Mutations in a nanobody against protein S100

The target is protein S100: MPFNAKTLTFSLRIMSSELEKAMITIVQVFHKYSRHKCKLKKADLKDLINNEMSQFIMKIQDKDTLDLLFSDLDQNGDREIDFHEFIPLIAMVTSACHDLFILEHSH

The starting binder is a nanobody (VHH): QLQLVESGGGLVQAGGSMRLSCAASGTSFVAYMGWHRQAPGKQRELVAKIGIANTYYDDSVKGRFTISRDNTKNTVYLQMNSLKVEDTAVYYCAARTLSSPEKEYWGQGTQVTVSS

A model of the two together, with the target as the first chain:
Amino acid sequence: MPFNAKTLTFSLRIMSSELEKAMITIVQVFHKYSRHKCKLKKADLKDLINNEMSQFIMKIQDKDTLDLLFSDLDQNGDREIDFHEFIPLIAMVTSACHDLFILEHSH
Amino acid sequence: QLQLVESGGGLVQAGGSMRLSCAASGTSFVAYMGWHRQAPGKQRELVAKIGIANTYYDDSVKGRFTISRDNTKNTVYLQMNSLKVEDTAVYYCAARTLSSPEKEYWGQGTQVTVSS
């Protein structure tokens, strides 16, 4: 197999812990929607959220809500979201899931 | 539904400091929180806002006010330093959730009075 980024990621996934696999999955889902460009346009972000995060985030249907979220994440203002700009959303949603888990399992 | 409770307002001398708090309660994930103010006879204006990745400050408060949040308490804070008489207003907490992102929730407001 030629040695490249996809091949390395696949090898790491086979040999990885559950947490490492989860992190790789986040990267792979981002690239599924950002495709060759490795950046999300506004419509790509909407599709990612609505298809992959619908249990945590209500489906985004209106333009104003999408504009708000996109402009918040787009820190450098280039009208595209790179992976580093995407990660704060994942962190916030994952933290909210943890809080719900604590509430459900408290005595 | 989301409920917002402000605290921390009151009377302070010009040049002084004050910290406002706004606690959000409910089952919704809160993504955006901010502060607005309304002075007597004026329209309500955005003062500061904190989102997932960015913050915003009105030019009139930059360098004097600091917005922050504590996600473990679902609480937003507004630290107000170097207060001026012009900062006298009712301060309102506002929030949006990702679960109902088109709806903006508002607190009851807290009075801040800056005396000369």

The site combines a target loop, Ser54 to Asp62, with neighbouring helices. It offers hydrophobic side chains such as Ile57, Met58, Leu68 and Met92, interspersed with the acids Asp62, Asp72 and Asp99. All structures and binding effects here are inferred by computation, not observed. Numbering is sequential along each chain and follows no antibody scheme. Each mutation is made in the best nanobody so far, called the template.

Glu102→Arg, in CDR3, ranks lower than the starting design. It reverses a charge, but neither molecule can be placed reliably on the target, so there are no contacts to explain the drop.

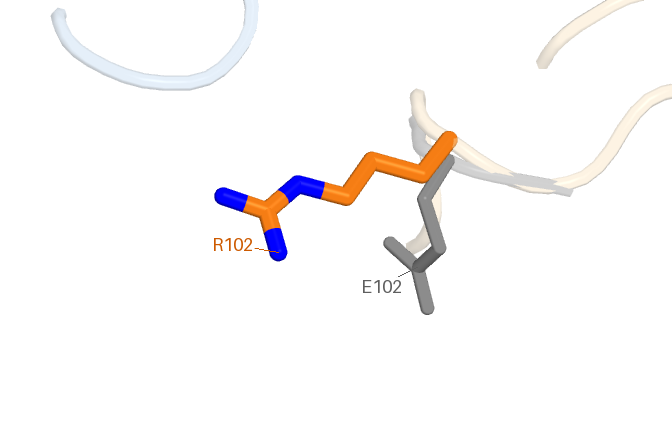
Glu102→Arg, with the old binder laid onto the new pose and no target residue near enough to draw; close-ups show the old side chain gray, the new one orange and target residues blue. Dashes in these pictures mark polar contacts in a single prediction; the discussion ignores those that don't recur across predictions.

Ser99→Arg, also in CDR3, is predicted to bind far more tightly. A well-defined complex now emerges, in which the arginine hydrogen-bonds to the backbone of target Ser54 and Gln55. It also lies against target Met58 and forms a main-chain hydrogen bond with it. A long side chain tipped with hydrogen-bond donors suits exposed loop carbonyls, and probably anchors CDR3. This mutant becomes the template.

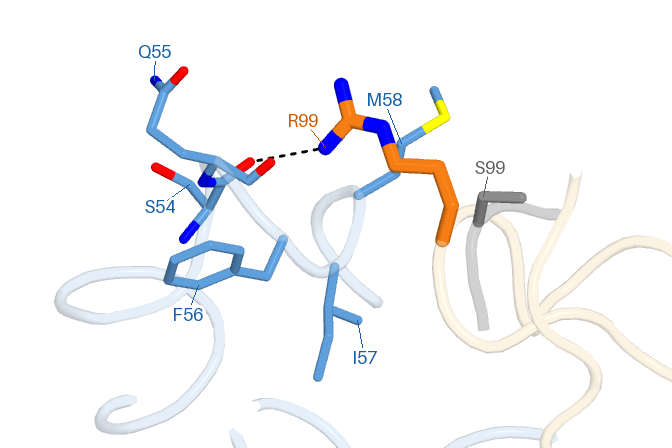
Ser99→Arg beside target residues Ser54 to Met58.

With Arg99→Gln, the modelled interaction gets weaker. The main-chain bond to target Met58 survives, but the packing against it and the bonds to Ser54 and Gln55 go. Glutamine can donate hydrogen bonds, yet seems too short here. A new contact between binder Lys49 and target Leu68 does not make up the difference.

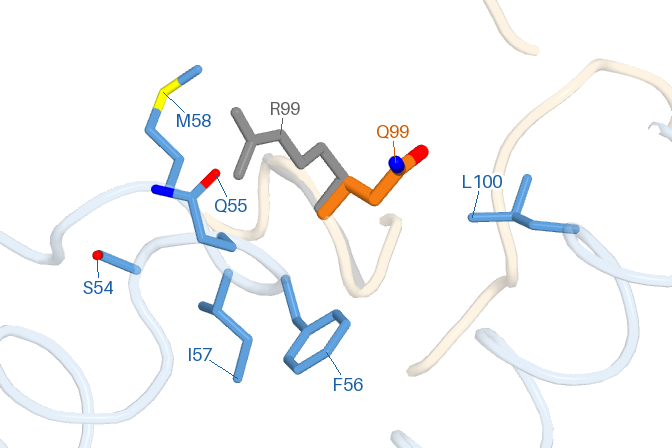
Arg99→Gln with target Ser54 to Met58 and Leu100.

Arg99→Ile is expected to be a much weaker binder. Of the arginine's contacts, only the main-chain bond to target Met58 remains. Isoleucine has no polar tip for the loop's carbonyls, and its branching close to the backbone may be an added handicap.

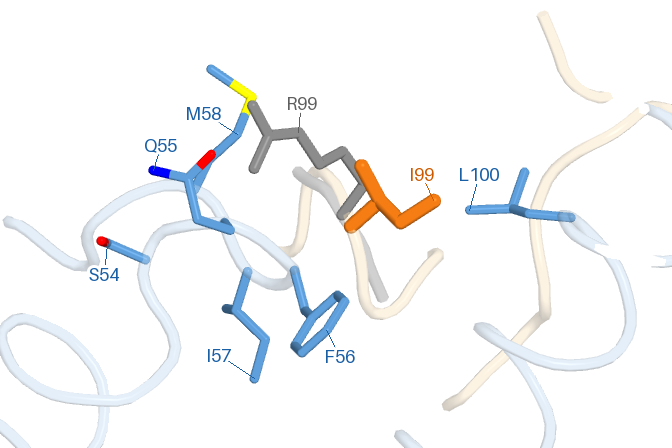
Arg99→Ile with target Ser54 to Met58 and Leu100.

Arg99→Ala ranks lower than the template. Again the main-chain bond persists, and binder Pro101 now rests against target Met58. Since alanine removes most of the side chain, the drop suggests that arginine contributes well beyond its backbone.

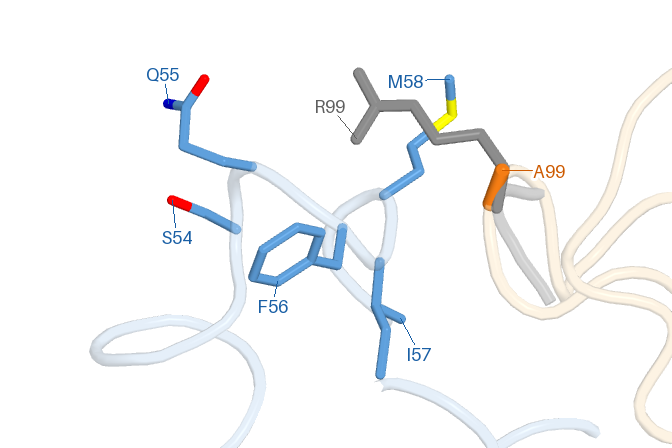
Arg99→Ala beside target Ser54 to Met58.

In CDR1, Tyr32→Arg is predicted to bind far more weakly. The tyrosine lies against Leu68, Leu69 and Asp72 on a target helix, whereas the mutant has no dependable placement. One might expect arginine to pair with the aspartate, but the neighbouring leucines probably make poor company for a charge.

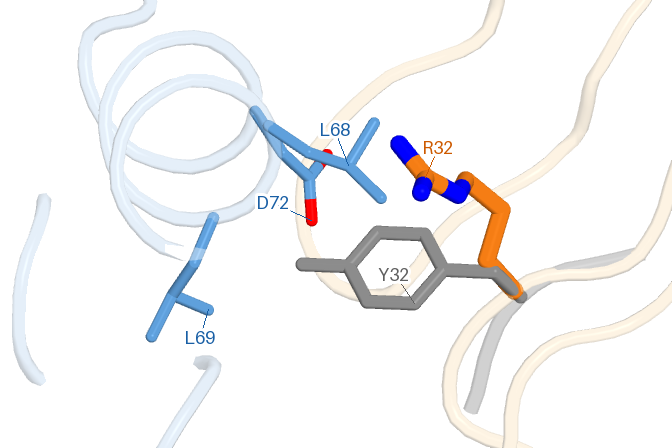
Tyr32→Arg laid onto the template's pose, with target Leu68, Leu69 and Asp72.

Arg99→Met weakens the modelled interaction. Methionine keeps just the main-chain bond to target Met58, and binder Ala53 in CDR2 loses contact with target Leu73. Length and flexibility are apparently not enough without arginine's charged, hydrogen-bonding end.

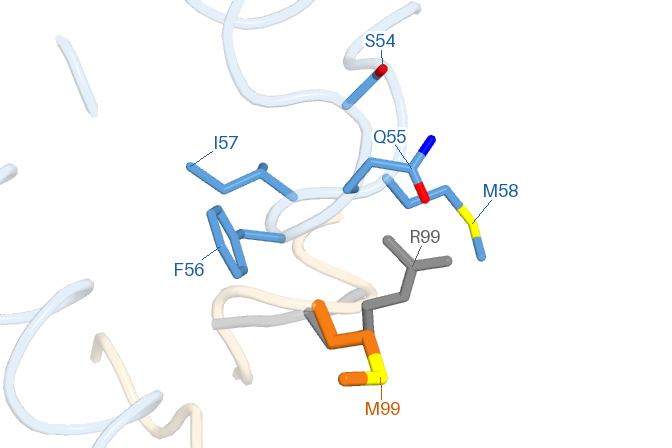
Arg99→Met beside target Ser54 to Met58.

Glu102→Thr ranks far lower. In the template, the glutamate hydrogen-bonds to the backbone of target Gln61 and Asp62 and sits against Asp62 and Thr65. With threonine, the binding geometry becomes uncertain. An acid beside Asp62 looks unfavorable, but a carboxylate is a good acceptor for backbone amides, which the shorter threonine probably cannot reach.

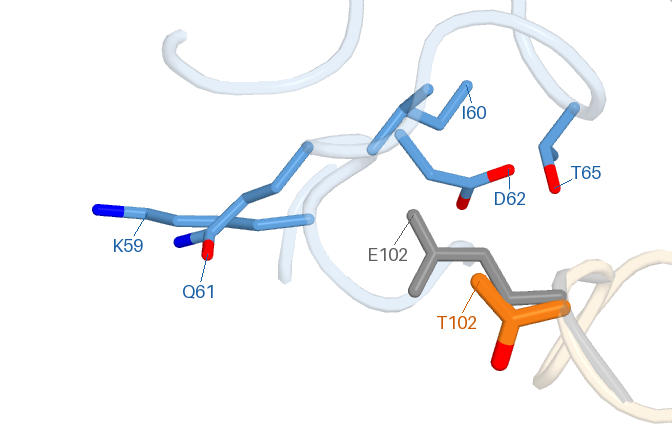
Glu102→Thr with target Lys59 to Asp62 and Thr65.

Arg99→Asn is expected to be a weaker binder. Asparagine only grazes target Phe56 and Met58, and even the main-chain bond is gone. The losses spread: binder Phe29 leaves target Met92, binder Leu98 leaves target Val93, and binder Arg96 gives up its hydrogen bond to target Thr65. This suggests that position 99 helps seat other parts of the interface.

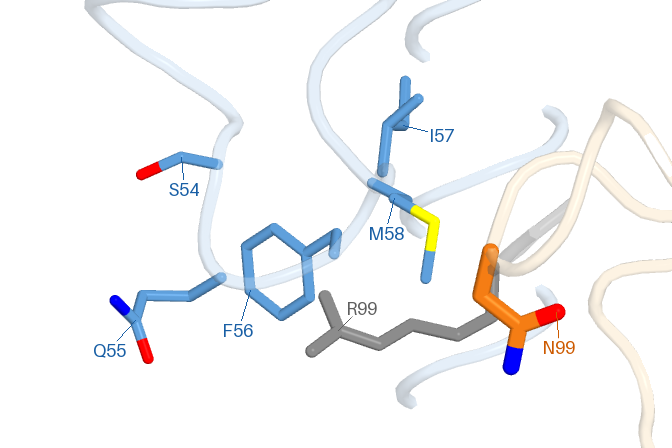
Arg99→Asn beside target Ser54 to Met58.

With Tyr32→Val, the modelled interaction gets much weaker. No reliable complex is found once the ring that covered target Leu68, Leu69 and Asp72 is removed. Valine is hydrophobic, but may be too small for this patch.

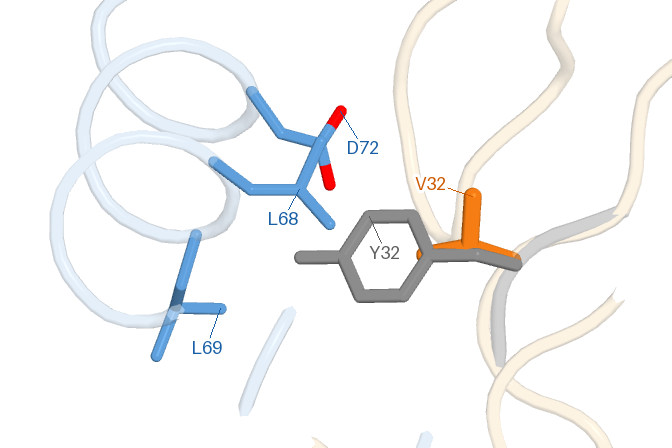
Tyr32→Val laid onto the template's pose, with target Leu68, Leu69 and Asp72.

Ser100→Asp, in CDR3, is predicted to bind more tightly. Serine only brushes target Met58, while aspartate settles against it. The fuller contact may explain the gain; no salt bridge appears, so the role of the charge is unclear. The template now carries both Arg99 and Asp100.

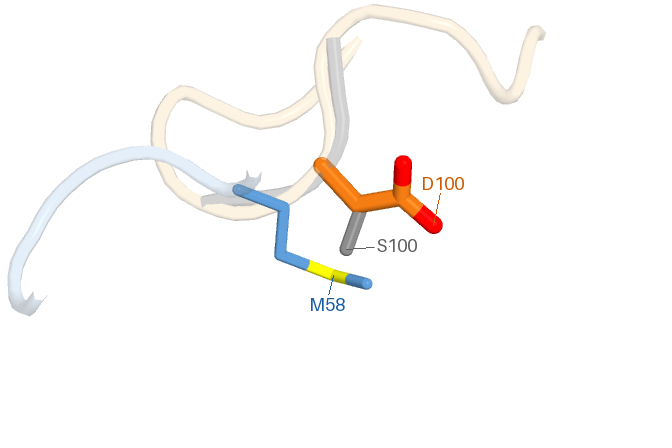
Ser100→Asp beside target Met58.

Arg99→Thr ranks far lower than this template. The main-chain bond to target Met58 stays, but the packing there and the bond to the Ser54 backbone disappear. Binder Tyr32 also loses the hydrogen bond it makes to target Asp72 in this template, and binder Glu102 comes close to the like charge of target Asp62. Threonine shares isoleucine's β-branching, hinting that this shape fits particularly badly.

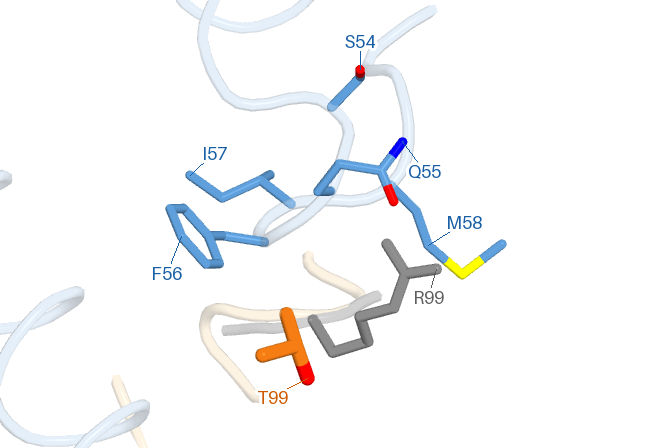
Arg99→Thr beside target Ser54 to Met58.

Pro101→Leu, in CDR3, is expected to be a stronger binder. Proline touches target Ile57, Ile60 and Thr65, whereas leucine keeps only Ile57, and binder Tyr32 loses contact with target Leu69. The contacts therefore do not explain the gain. Leucine may fit Ile57 better, or removing proline may relax the loop. Leu101 joins Arg99 and Asp100 in the template.

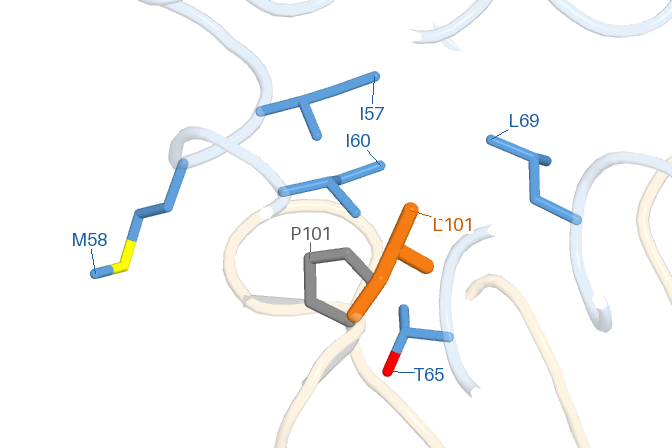
Pro101→Leu with target Ile57, Met58, Ile60, Thr65 and Leu69.

Tyr32→Ile leaves predicted binding about the same. Tyrosine's packing against target Leu68 and Asp72, and its hydrogen bond to Asp72, give way to a glancing touch on Leu68. Binder Thr27 and Leu101 also lose their contacts with target Leu103 and Ile57, respectively. Why this costs so little is not evident from the contacts. Isoleucine's extra carbon over valine may matter, or the altered CDR3 may make this template more forgiving. The template keeps Tyr32.

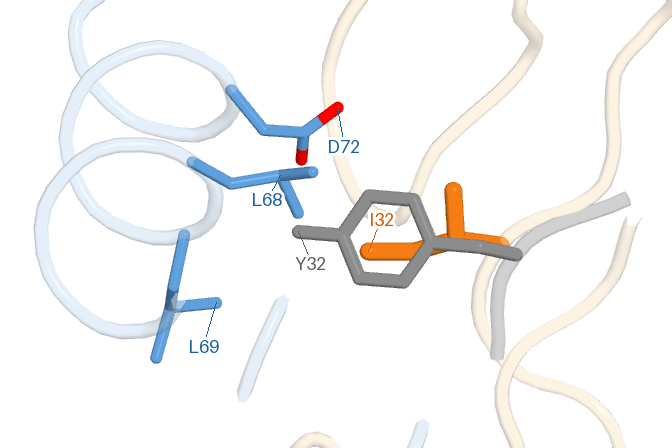
Tyr32→Ile with target Leu68, Leu69 and Asp72.

Phe29→Tyr, in CDR1, ranks about level with the template. Either ring lies against target Met92, Ser95, Ala96 and Asp99, and the added hydroxyl finds no hydrogen-bond partner on the target. The ring appears to do the work, and Phe29 stays.

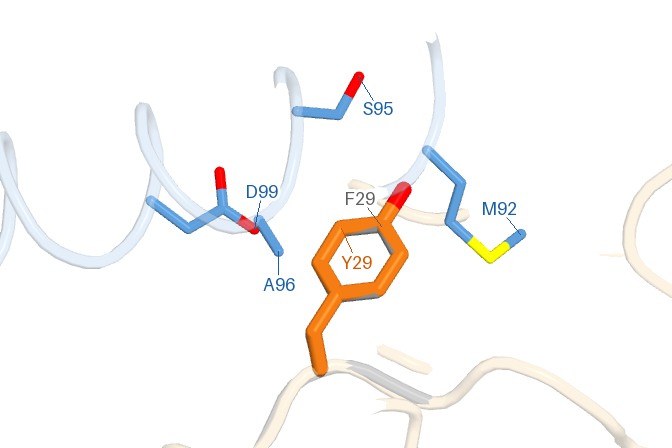
Phe29→Tyr with target Met92, Ser95, Ala96 and Asp99.

Leu101→Lys is predicted to bind far more weakly. Leucine rests on target Ile57, but the lysine mutant cannot be positioned with any certainty. Both proline and leucine present a nonpolar surface here, so the likely problem is a charge brought into hydrophobic surroundings.

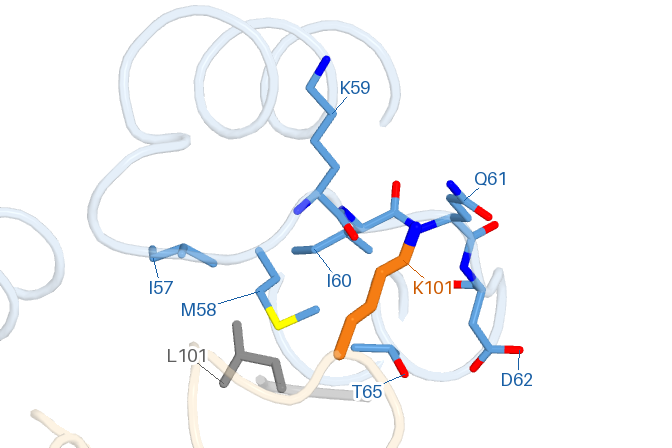
Leu101→Lys laid onto the template's pose, with target Ile57 to Asp62 and Thr65.

The best design combines Ser99→Arg, Ser100→Asp and Pro101→Leu. It ranks far higher than the starting nanobody, and its interface is predicted with confidence.

Its sequence is: QLQLVESGGGLVQAGGSMRLSCAASGTSFVAYMGWHRQAPGKQRELVAKIGIANTYYDDSVKGRFTISRDNTKNTVYLQMNSLKVEDTAVYYCAARTLRDLEKEYWGQGTQVTVSS

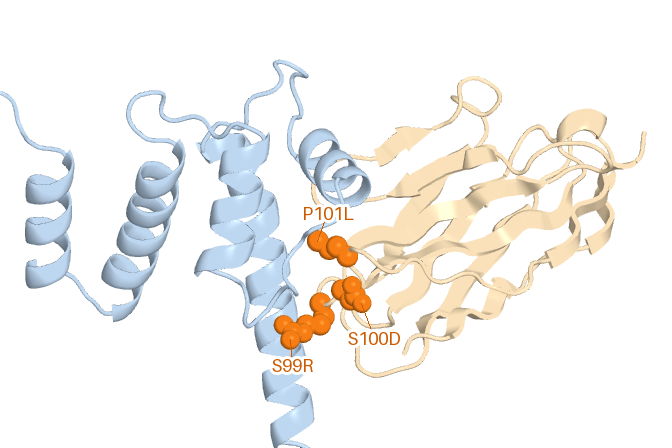
The final complex, with the target pale blue, the binder pale orange and the side chains from Ser99→Arg, Ser100→Asp and Pro101→Leu as orange spheres.

Against this target, the predictions favor a CDR3 that grips the backbone of the Ser54 to Asp62 loop at both ends, with arginine at binder position 99 and glutamate at 102. Between them, they prefer aspartate at 100, against target Met58, and a nonpolar leucine at 101, against target Ile57. On the helices, either phenylalanine or tyrosine serves at binder position 29, and tyrosine suits 32, although isoleucine matches it in the best design. Binder Ile52 and Leu98 add hydrophobic contact around target Met92, and the CDR2 backbone hydrogen-bonds to target Asp72, but no mutant tests those positions.

In the binder, the predictions argue against replacing Arg99, especially with a β-branched residue, against arginine or threonine at 102, and against lysine at 101. Arginine and valine at 32 also fare badly on the template where they are tried. Despite the acids in the site, added positive charge is favored only at 99 among the positions tested, where arginine can reach the target's backbone.